# Designing a minibinder against an HK97 gp10 family phage protein

The target is an HK97 gp10 family phage protein from Herbaspirillum.

Target sequence: MDAPRPEAGSMTSIKIELDRAILGQVPGKLSNFSTVLDKFVQRAATEAGRTMKLEAPKALTTLTNSVVVEREASGSYLVRPTANYAAAVNAGARPHKPPLMPLVLWLKYTKRVSDQHELQRRARGLQRAIARNGTRANPFLQRTAAASQSRAMQLMRQGVAQAASEAFSK

Starting binder: MSIIIELLMELAKFAKNKEQIKEVLEEAEKILKILEKKAEENEEYINKAVALRKLIKFIKKKLKQ

Computed backbone of the complex, before any changes:
Amino acid sequence: MDAPRPEAGSMTSIKIELDRAILGQVPGKLSNFSTVLDKFVQRAATEAGRTMKLEAPKALTTLTNSVVVEREASGSYLVRPTANYAAAVNAGARPHKPPLMPLVLWLKYTKRVSDQHELQRRARGLQRAIARNGTRANPFLQRTAAASQSRAMQLMRQGVAQAASEAFSK
Amino acid sequence: MSIIIELLMELAKFAKNKEQIKEVLEEAEKILKILEKKAEENEEYINKAVALRKLIKFIKKKLKQ
Repeated sequence: MDAPRPEAGSMTSIKIELDRAILGQVPGKLSNFSTVLDKFVQRAATEAGRTMKLEAPKALTTLTNSVVVEREASGSYLVRPTANYAAAVNAGARPHKPPLMPLVLWLKYTKRVSDQHELQRRARGLQRAIARNGTRANPFLQRTAAASQSRAMQLMRQGVAQAASEAFSK
Repeated sequence: MSIIIELLMELAKFAKNKEQIKEVLEEAEKILKILEKKAEENEEYINKAVALRKLIKFIKKKLKQ
């Protein structure tokens, strides 16, 4: 089955796309099938975006709110968080010294720490912990891809049936 | 199964008369030529070409009834 399927393979995205090797050579009577199929690929990508918001760590509201669905071309969509730390959440990070300001902002907005001395102290402590130990992977992109595969295939079969029905309705 | 082969199967299902079945067959044979050419360069297409040949044989059988 060459139905589109979600892939978790890049740093921060899932791609849902049709097999392009043959699509551009579809015969003339089938000229509208790519338009119909694109609608179903878009719907699959939109549903994968909702799934990604559910799979992302719930405490990271900024990450879940950053999830977008982007059309690359007819029948090709990216679903990805645009937050710059998404890759580190998904894959984990090896020991490294992160910039302090993103940690301060993360603590401020996710842990509701209001005391500035406490905020700075906790941010520096977290910075040192990451420098020593890195961060644990939370592979929410991979979970999203797996959870979306069956539904994407279902939508694609519906799109094929609709395209075929429309081909002869004239 | 390839999305294009599934589309051709659905078109054959929705075809209402022999003329429409002939249209599906004509398009399937054009696509088979494309797949056979691509199979010369990429073995991935060999299985798709085999599957499409089987579909074409099935459609031809139905057309003669």

All structures and binding effects here are computed estimates that only experiments could confirm.

## Trial 1: Glu6→Met/Glu10→Lys/Val24→Asn

Q: The starting binder has no reliable docking position, so its Glu6 and Glu10 (helix 1) and Val24 (helix 2) have no known partners. Do these mutations help or hurt predicted binding?

A: They hurt. The variant also fails to settle on the target, leaving no contacts to explain the loss. The start remains the running best.

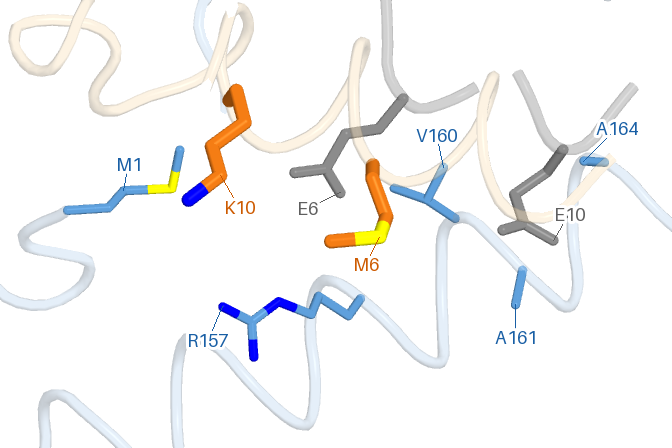
Glu6→Met/Glu10→Lys near target Arg157, Val160 and Ala164, with old side chains gray, new ones orange and target residues blue. Only one of the repeated predictions is pictured each time, with dashes for its possible hydrogen bonds; the discussion ignores those that don't recur across predictions.

## Trial 2: Leu7→Phe/Leu11→Tyr/Val24→Thr

Q: Binder Leu7 and Leu11, in helix 1, likewise lack defined contacts, as does Val24. Which direction does predicted binding move with these mutations?

A: Downward. Two added aromatic rings and a threonine yield no dependable placement, and the cause is unclear. The start is kept.

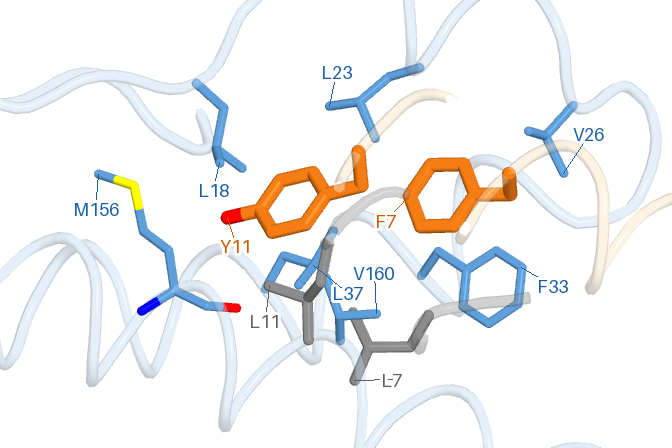
Leu7→Phe/Leu11→Tyr near target Leu23, Val26 and Phe33, with the old binder overlaid on the new pose.

## Trial 3: Glu6→Met/Phe14→Tyr/Glu27→Ala

Q: Binder Glu6 and Phe14 (helix 1) and Glu27 (helix 2) have no established partners either. Would ordering this variant give me a better binder, according to the prediction?

A: Yes, and it becomes the running best. A defined interface appears, with Met6 against target Arg157, Tyr14 against target Ala164 and Ser165, and Ala27 against target Val26 and Pro27. Removing two negative charges may suit this largely nonpolar surface, but no single mutation can take the credit.

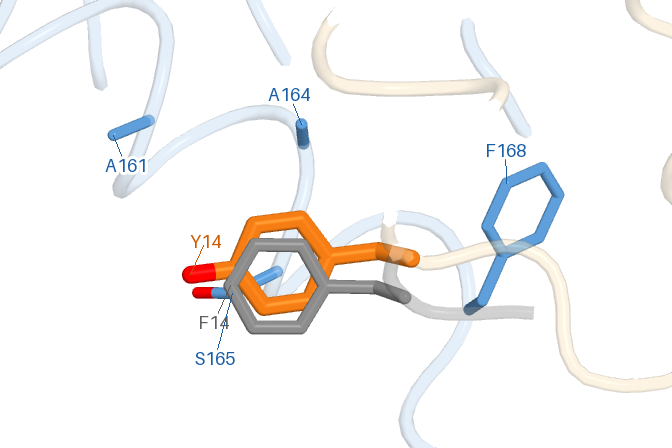
Phe14→Tyr with target Ala161, Ala164, Ser165 and Phe168.

## Trial 4: Gln20→Lys/Lys30→Asp/Lys37→Gln

Q: In binder helix 2, Gln20 rests on target Phe168, Lys30 grazes target Gln25, and Lys37 has no lasting contact. Is changing them predicted to help or hurt?

A: It hurts, so the trial 3 design stays. Lys20 still reaches Phe168 but lies close to target Lys29, and the like charges probably repel. Asp30 and Gln37 hold nothing steadily, and binder Lys16 loses its hydrogen bond to the Phe168 backbone.

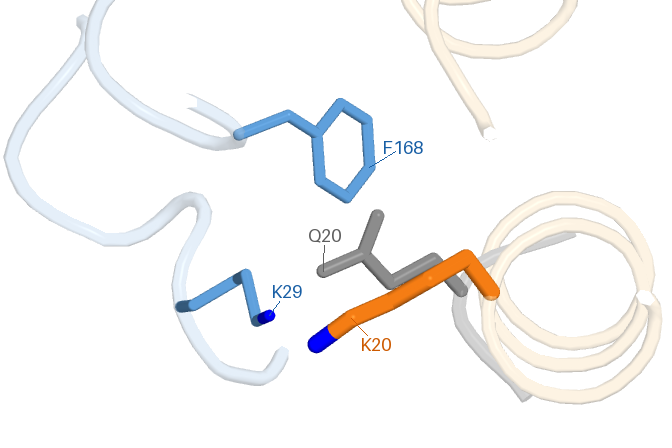
Gln20→Lys with target Lys29 and Phe168.

## Trial 5: Met1→Ile/Val24→Phe/Ile31→Val

Q: The binder's terminal Met1 brushes target Met153. In helix 2, Val24 meets target Phe168, and Ile31 meets target Ile22 and Gln25. Which way does computed binding move?

A: Sharply downward, and the mutations are dropped. The binder no longer docks convincingly. A phenylalanine at 24 may crowd Phe168, although its effect cannot be separated from the other two.

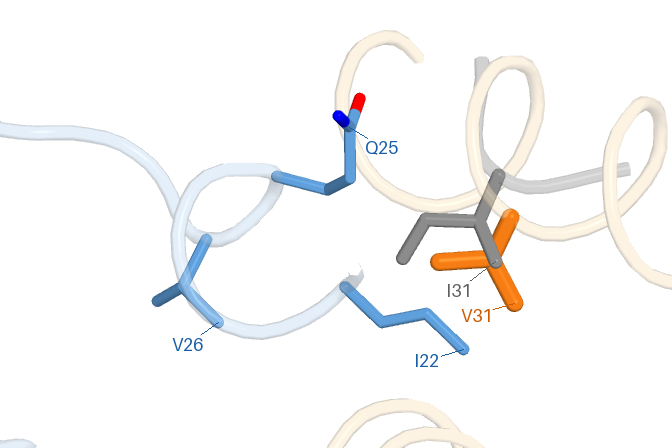
Ile31→Val with target Ile22, Gln25 and Val26.

## Trial 6: Ile4→Phe/Lys16→Gln/Gln20→Lys

Q: Binder Ile4, in helix 1, lies against target Ile22 and Leu23. Loop residue Lys16 hydrogen-bonds to the backbone of target Phe168, which Gln20 also touches. Should I expect a better binder if I order this variant?

A: No, a worse one is predicted, and the running best stands. No reliable pose remains. Lys20 may again be repelled by target Lys29, or Phe4 may be too bulky.

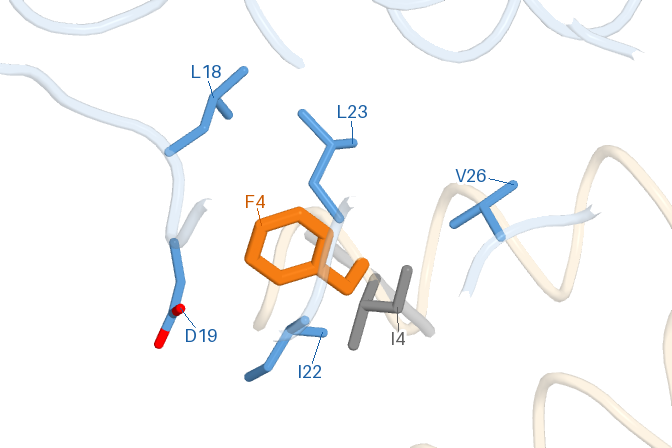
Ile4→Phe with target Asp19, Ile22 and Leu23.

## Trial 7: Ile3→Val/Ile34→Glu

Q: Binder Ile3 (helix 1) contacts target Met153 and Met156, while Ile34 (helix 2) contacts target Gln25. Does this pair help or hurt modelled binding?

A: It helps, and both mutations carry forward. Val3 nestles among target Leu18, Leu23 and Met156, and Glu34 lies against target Ile22. Binder Met6 gains target Val160 and Leu35 gains Ile22, though Ile31 leaves Ile22 and Leu11 leaves target Leu30. The shorter valine may let helix 1 seat differently, but neither mutation is tested alone.

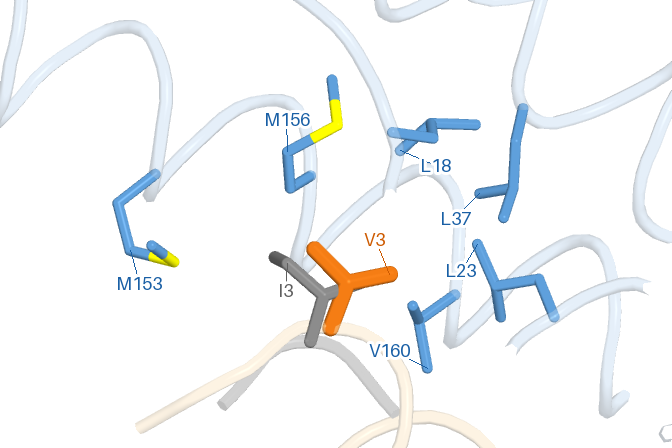
Ile3→Val with target Leu18, Leu23, Met153 and Met156.

## Trial 8: Ile31→Ala

Q: Ile31, in binder helix 2, now leans on target Gln25. In which direction does alanine move predicted binding?

A: Upward, giving a new running best. Ala31 keeps the Gln25 contact, while binder Ala27 picks up target Val26 and Met6 picks up target Met156. Less bulk probably lets the helices fit more closely. Valine here belongs to the losing set in trial 5, but its companions obscure its effect.

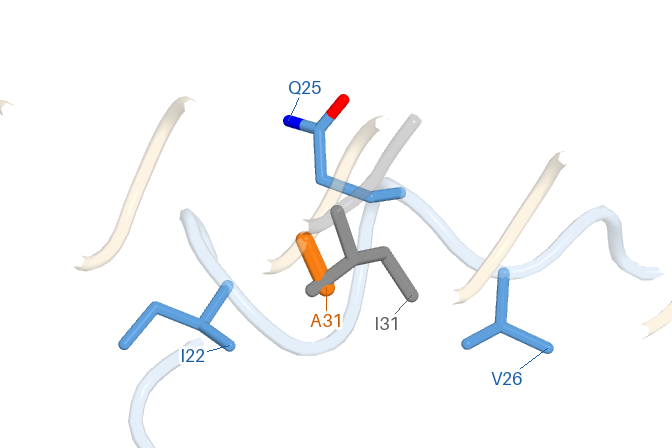
Ile31→Ala with target Ile22, Gln25 and Val26.

## Trial 9: Val3→Leu/Ile4→Asn/Lys30→Met

Q: Binder Val3 touches target Asp2, Leu18, Leu23 and Met156, Ile4 touches target Ile22 and Leu23, and Lys30 touches target Gln25. Would ordering these mutations give me a better predicted binder?

A: No, a far worse one, so they are discarded. The model cannot place the variant with any certainty. Leucine may overfill the site at 3, and asparagine gives up a nonpolar side chain at 4, but blame cannot be assigned.

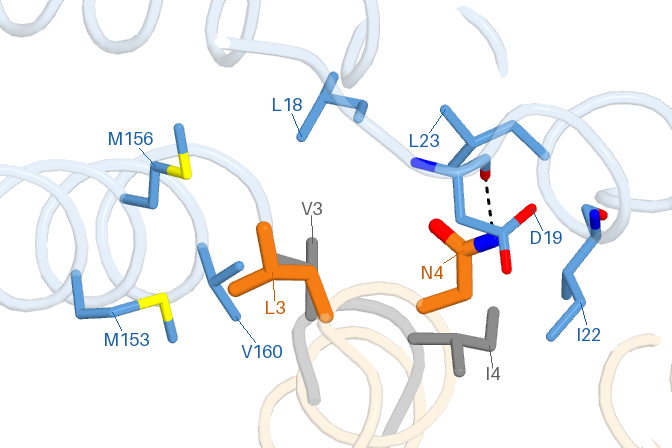
Val3→Leu/Ile4→Asn with target Leu18, Ile22, Leu23 and Met156.

## Trial 10: Leu7→Tyr/Gln20→Glu/Leu35→Met

Q: Binder Leu7 sits among target Val26, Phe33 and Val160. In helix 2, Gln20 meets target Phe168 and Leu35 meets target Ile22. Do these mutations help or hurt in the model?

A: They hurt, leaving the trial 8 design in place. Tyr7 hydrogen-bonds to the backbone of target Leu30 and contacts target Phe33, Val160, Ala163 and Ala164. Glu20 and Met35 keep the old partners. Despite gains around Phe168, binder Val3, Met6 and Glu10 lose target Leu23, Met156 and Ala164, respectively. The large ring may shift helix 1 from its seat.

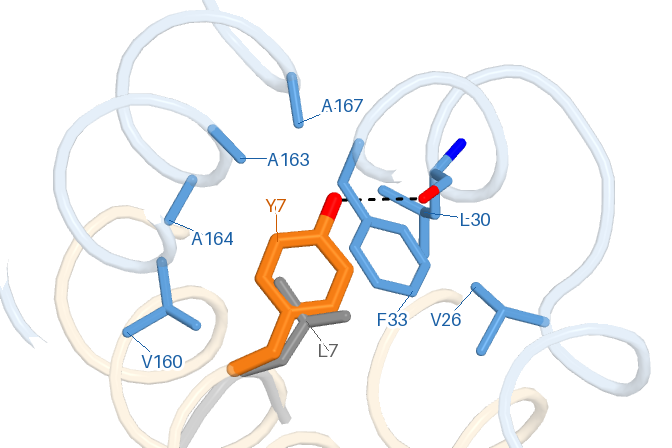
Leu7→Tyr with target Leu30, Phe33, Val160 and Ala164.

## Trial 11: Ile4→Asn

Q: Ile4, near the start of binder helix 1, covers target Ile22 and Leu23. Where does predicted binding go with this mutation alone?

A: Steeply downward, and isoleucine stays. The binder loses its defined position. In this background, it seems to depend on hydrophobic packing that a polar amide cannot supply.

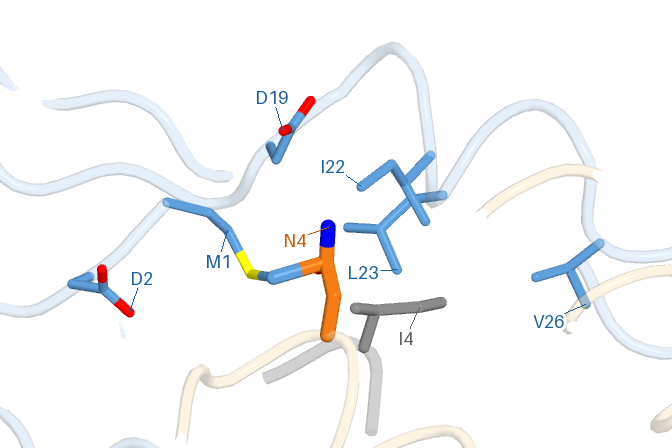
Ile4→Asn with target Asp2, Asp19, Ile22 and Leu23.

## Trial 12: Leu8→Tyr

Q: Leu8, in binder helix 1, only skims target Val26. Would ordering the tyrosine variant give me a better binder, as computed?

A: No, a much worse one, so the running best is unchanged. Tyr8 merely grazes target Gln25 and Val26. Binder Glu10 and Leu11 gain contacts, but Val3 and Ile4 both lose target Leu23, and Met6 loses target Met156. The ring may lever the start of the helix away from its hydrophobic partners.

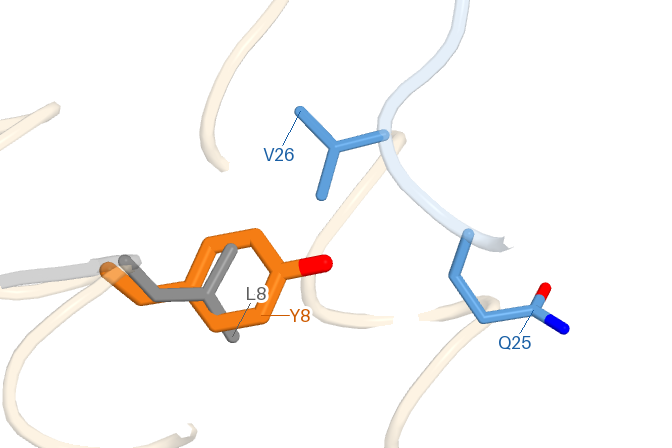
Leu8→Tyr with target Gln25 and Val26.

## Trial 13: Glu10→His

Q: Glu10, in binder helix 1, rests against target Val160 and Ala164. Does histidine help or hurt predicted binding?

A: It hurts, and glutamate is retained. His10 keeps both partners and adds target Ala161, while binder Met6 loses target Met156. A small shift of the helix could be responsible, but the contacts do not clearly explain the result.

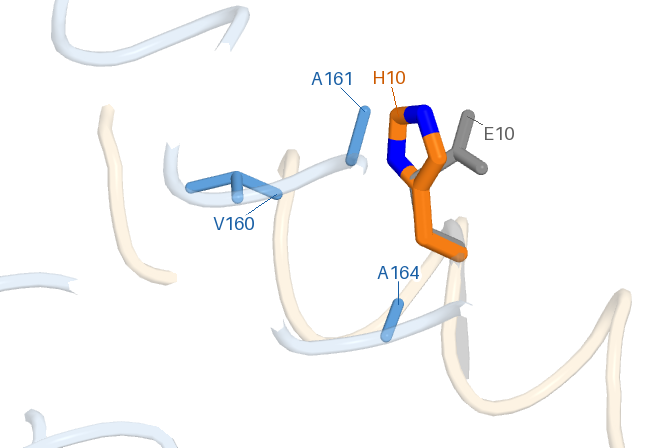
Glu10→His with target Val160, Ala161 and Ala164.

## Trial 14: Met6→Ala/Leu8→Glu/Leu11→Tyr

Q: Binder Met6 spans target Met153, Met156, Arg157 and Val160. Leu8 brushes target Val26, and Leu11 lightly touches several target residues, including Val26, Leu30 and Phe168. Which direction does modelled binding move?

A: Far downward, and nothing carries forward. No convincing complex forms. Trimming methionine, adding a charge and introducing a ring all alter the nonpolar face of helix 1, and any of them could be to blame.

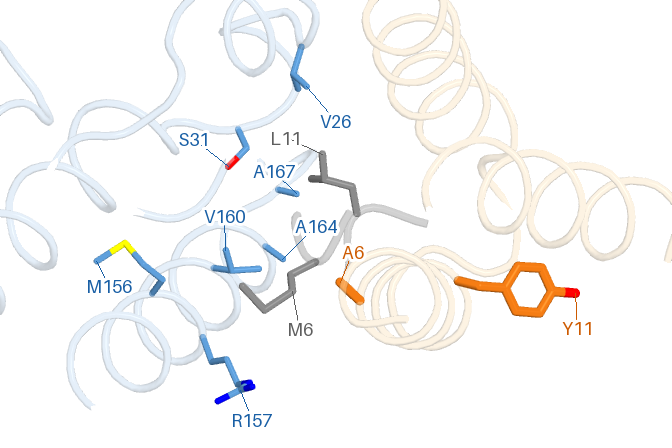
Met6→Ala/Leu11→Tyr overlaid on the earlier pose, with target Val26, Met156, Arg157 and Val160.

## Trial 15: Ile4→Asn/Leu7→Ala/Leu35→Val

Q: Binder Ile4 contacts target Ile22 and Leu23, Leu7 contacts target Val26, Phe33 and Val160, and Leu35 contacts Ile22. Would ordering this combination give me a better predicted binder?

A: Yes, and it becomes the running best. Asn4 hydrogen-bonds to target Asp2 and the backbone of target Asp19 while still touching Ile22 and Leu23. Ala7 meets Leu23 and Val160, and Val35 keeps Ile22. Binder Leu8 now reaches Ile22 and Leu23, and Leu11 reaches Val26, although Val3 and Met6 lose some contacts.

Asn4 alone is very unfavorable in trial 11, so context matters. The smaller residues at 7 and 35 may reposition the binder so that the amide finds partners while Leu8 takes over hydrophobic packing.

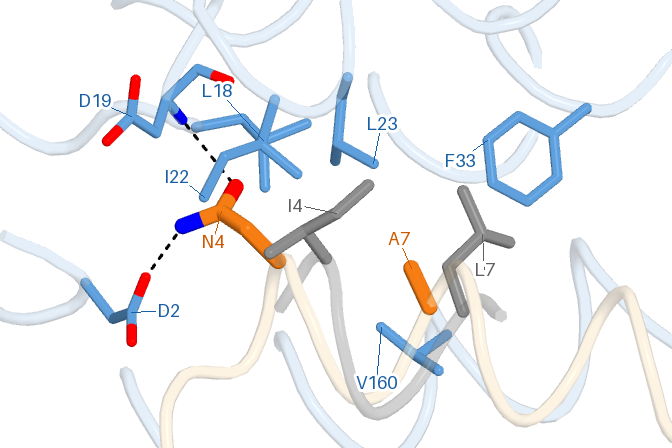
Ile4→Asn/Leu7→Ala with target Asp2, Asp19, Leu23 and Val160.

## Trial 16: Ile5→Met/Glu23→Tyr/Ala27→Gln

Q: Binder Ile5 (helix 1) grazes target Ile22. In helix 2, Glu23 forms a salt bridge with target Lys29, and Ala27 rests on target Gln25. Are these mutations expected to help or hurt binding?

A: They hurt greatly and are rejected. The docking becomes uncertain. Tyrosine cannot form the salt bridge, and glutamine may crowd the space that alanine fits, though neither effect is isolated.

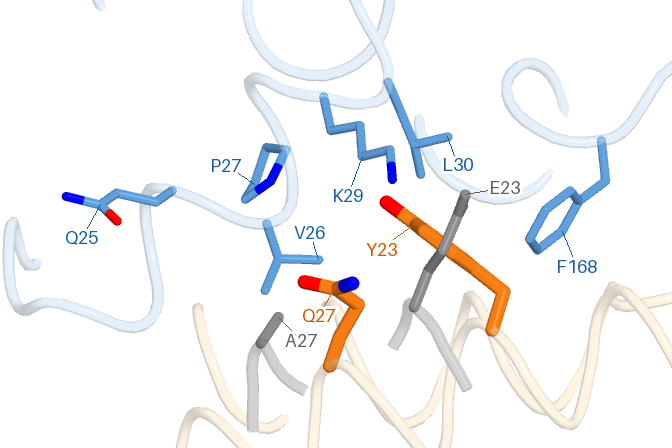
Glu23→Tyr/Ala27→Gln with target Gln25, Val26, Pro27 and Lys29.

## What this target wants from a binder

The trial 15 design is the best overall, with a confidently modelled interface and far better predicted binding than the start.

Final binder: MSVNIMALMELAKYAKNKEQIKEVLEAAEKALKEVEKKAEENEEYINKAVALRKLIKFIKKKLKQ

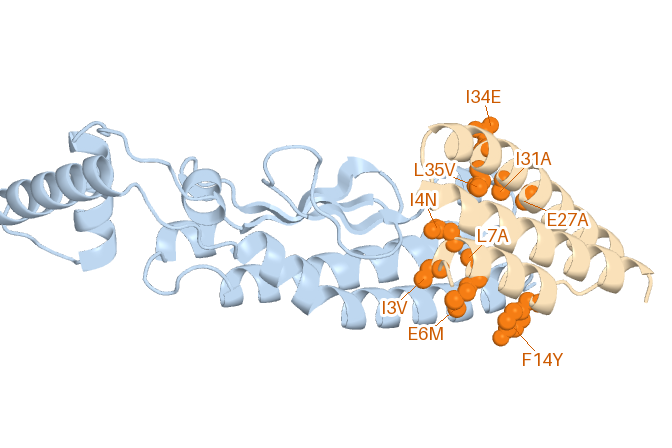
The final complex, with the target pale blue, the binder pale orange and side chains that differ from the start as orange spheres.

The predictions favor a mostly nonpolar face on binder helix 1. Val3, Met6, Ala7 and Tyr14 run along the target helix from Met153 to Ser165, while Leu8 and Leu11 cover target Ile22, Leu23, Val26 and Phe33. At binder position 4, asparagine supplies hydrogen bonds, but is favored only alongside Ala7 and Val35. With leucines at those positions, isoleucine does much better.

On binder helix 2, the predictions favor small side chains at 27, 31 and 35, facing target Ile22 and Gln25. The evidence is clearest for Ala31. Around the edges, binder Ala15, Lys16 and Gln20 meet target Phe168, and binder Glu23 pairs with target Lys29. In helix 3, which is not mutated, binder Glu44 pairs with target Arg5, and Tyr45 and Lys48 engage target Asp19.

The predictions disfavor tyrosine at binder position 8 and histidine at 10. Less certainly, since these come in combinations, they disfavor aromatic rings at 4, 7, 11 and 24, lysine at 20, and replacing Glu23. Overall, they favor a close fit over added bulk.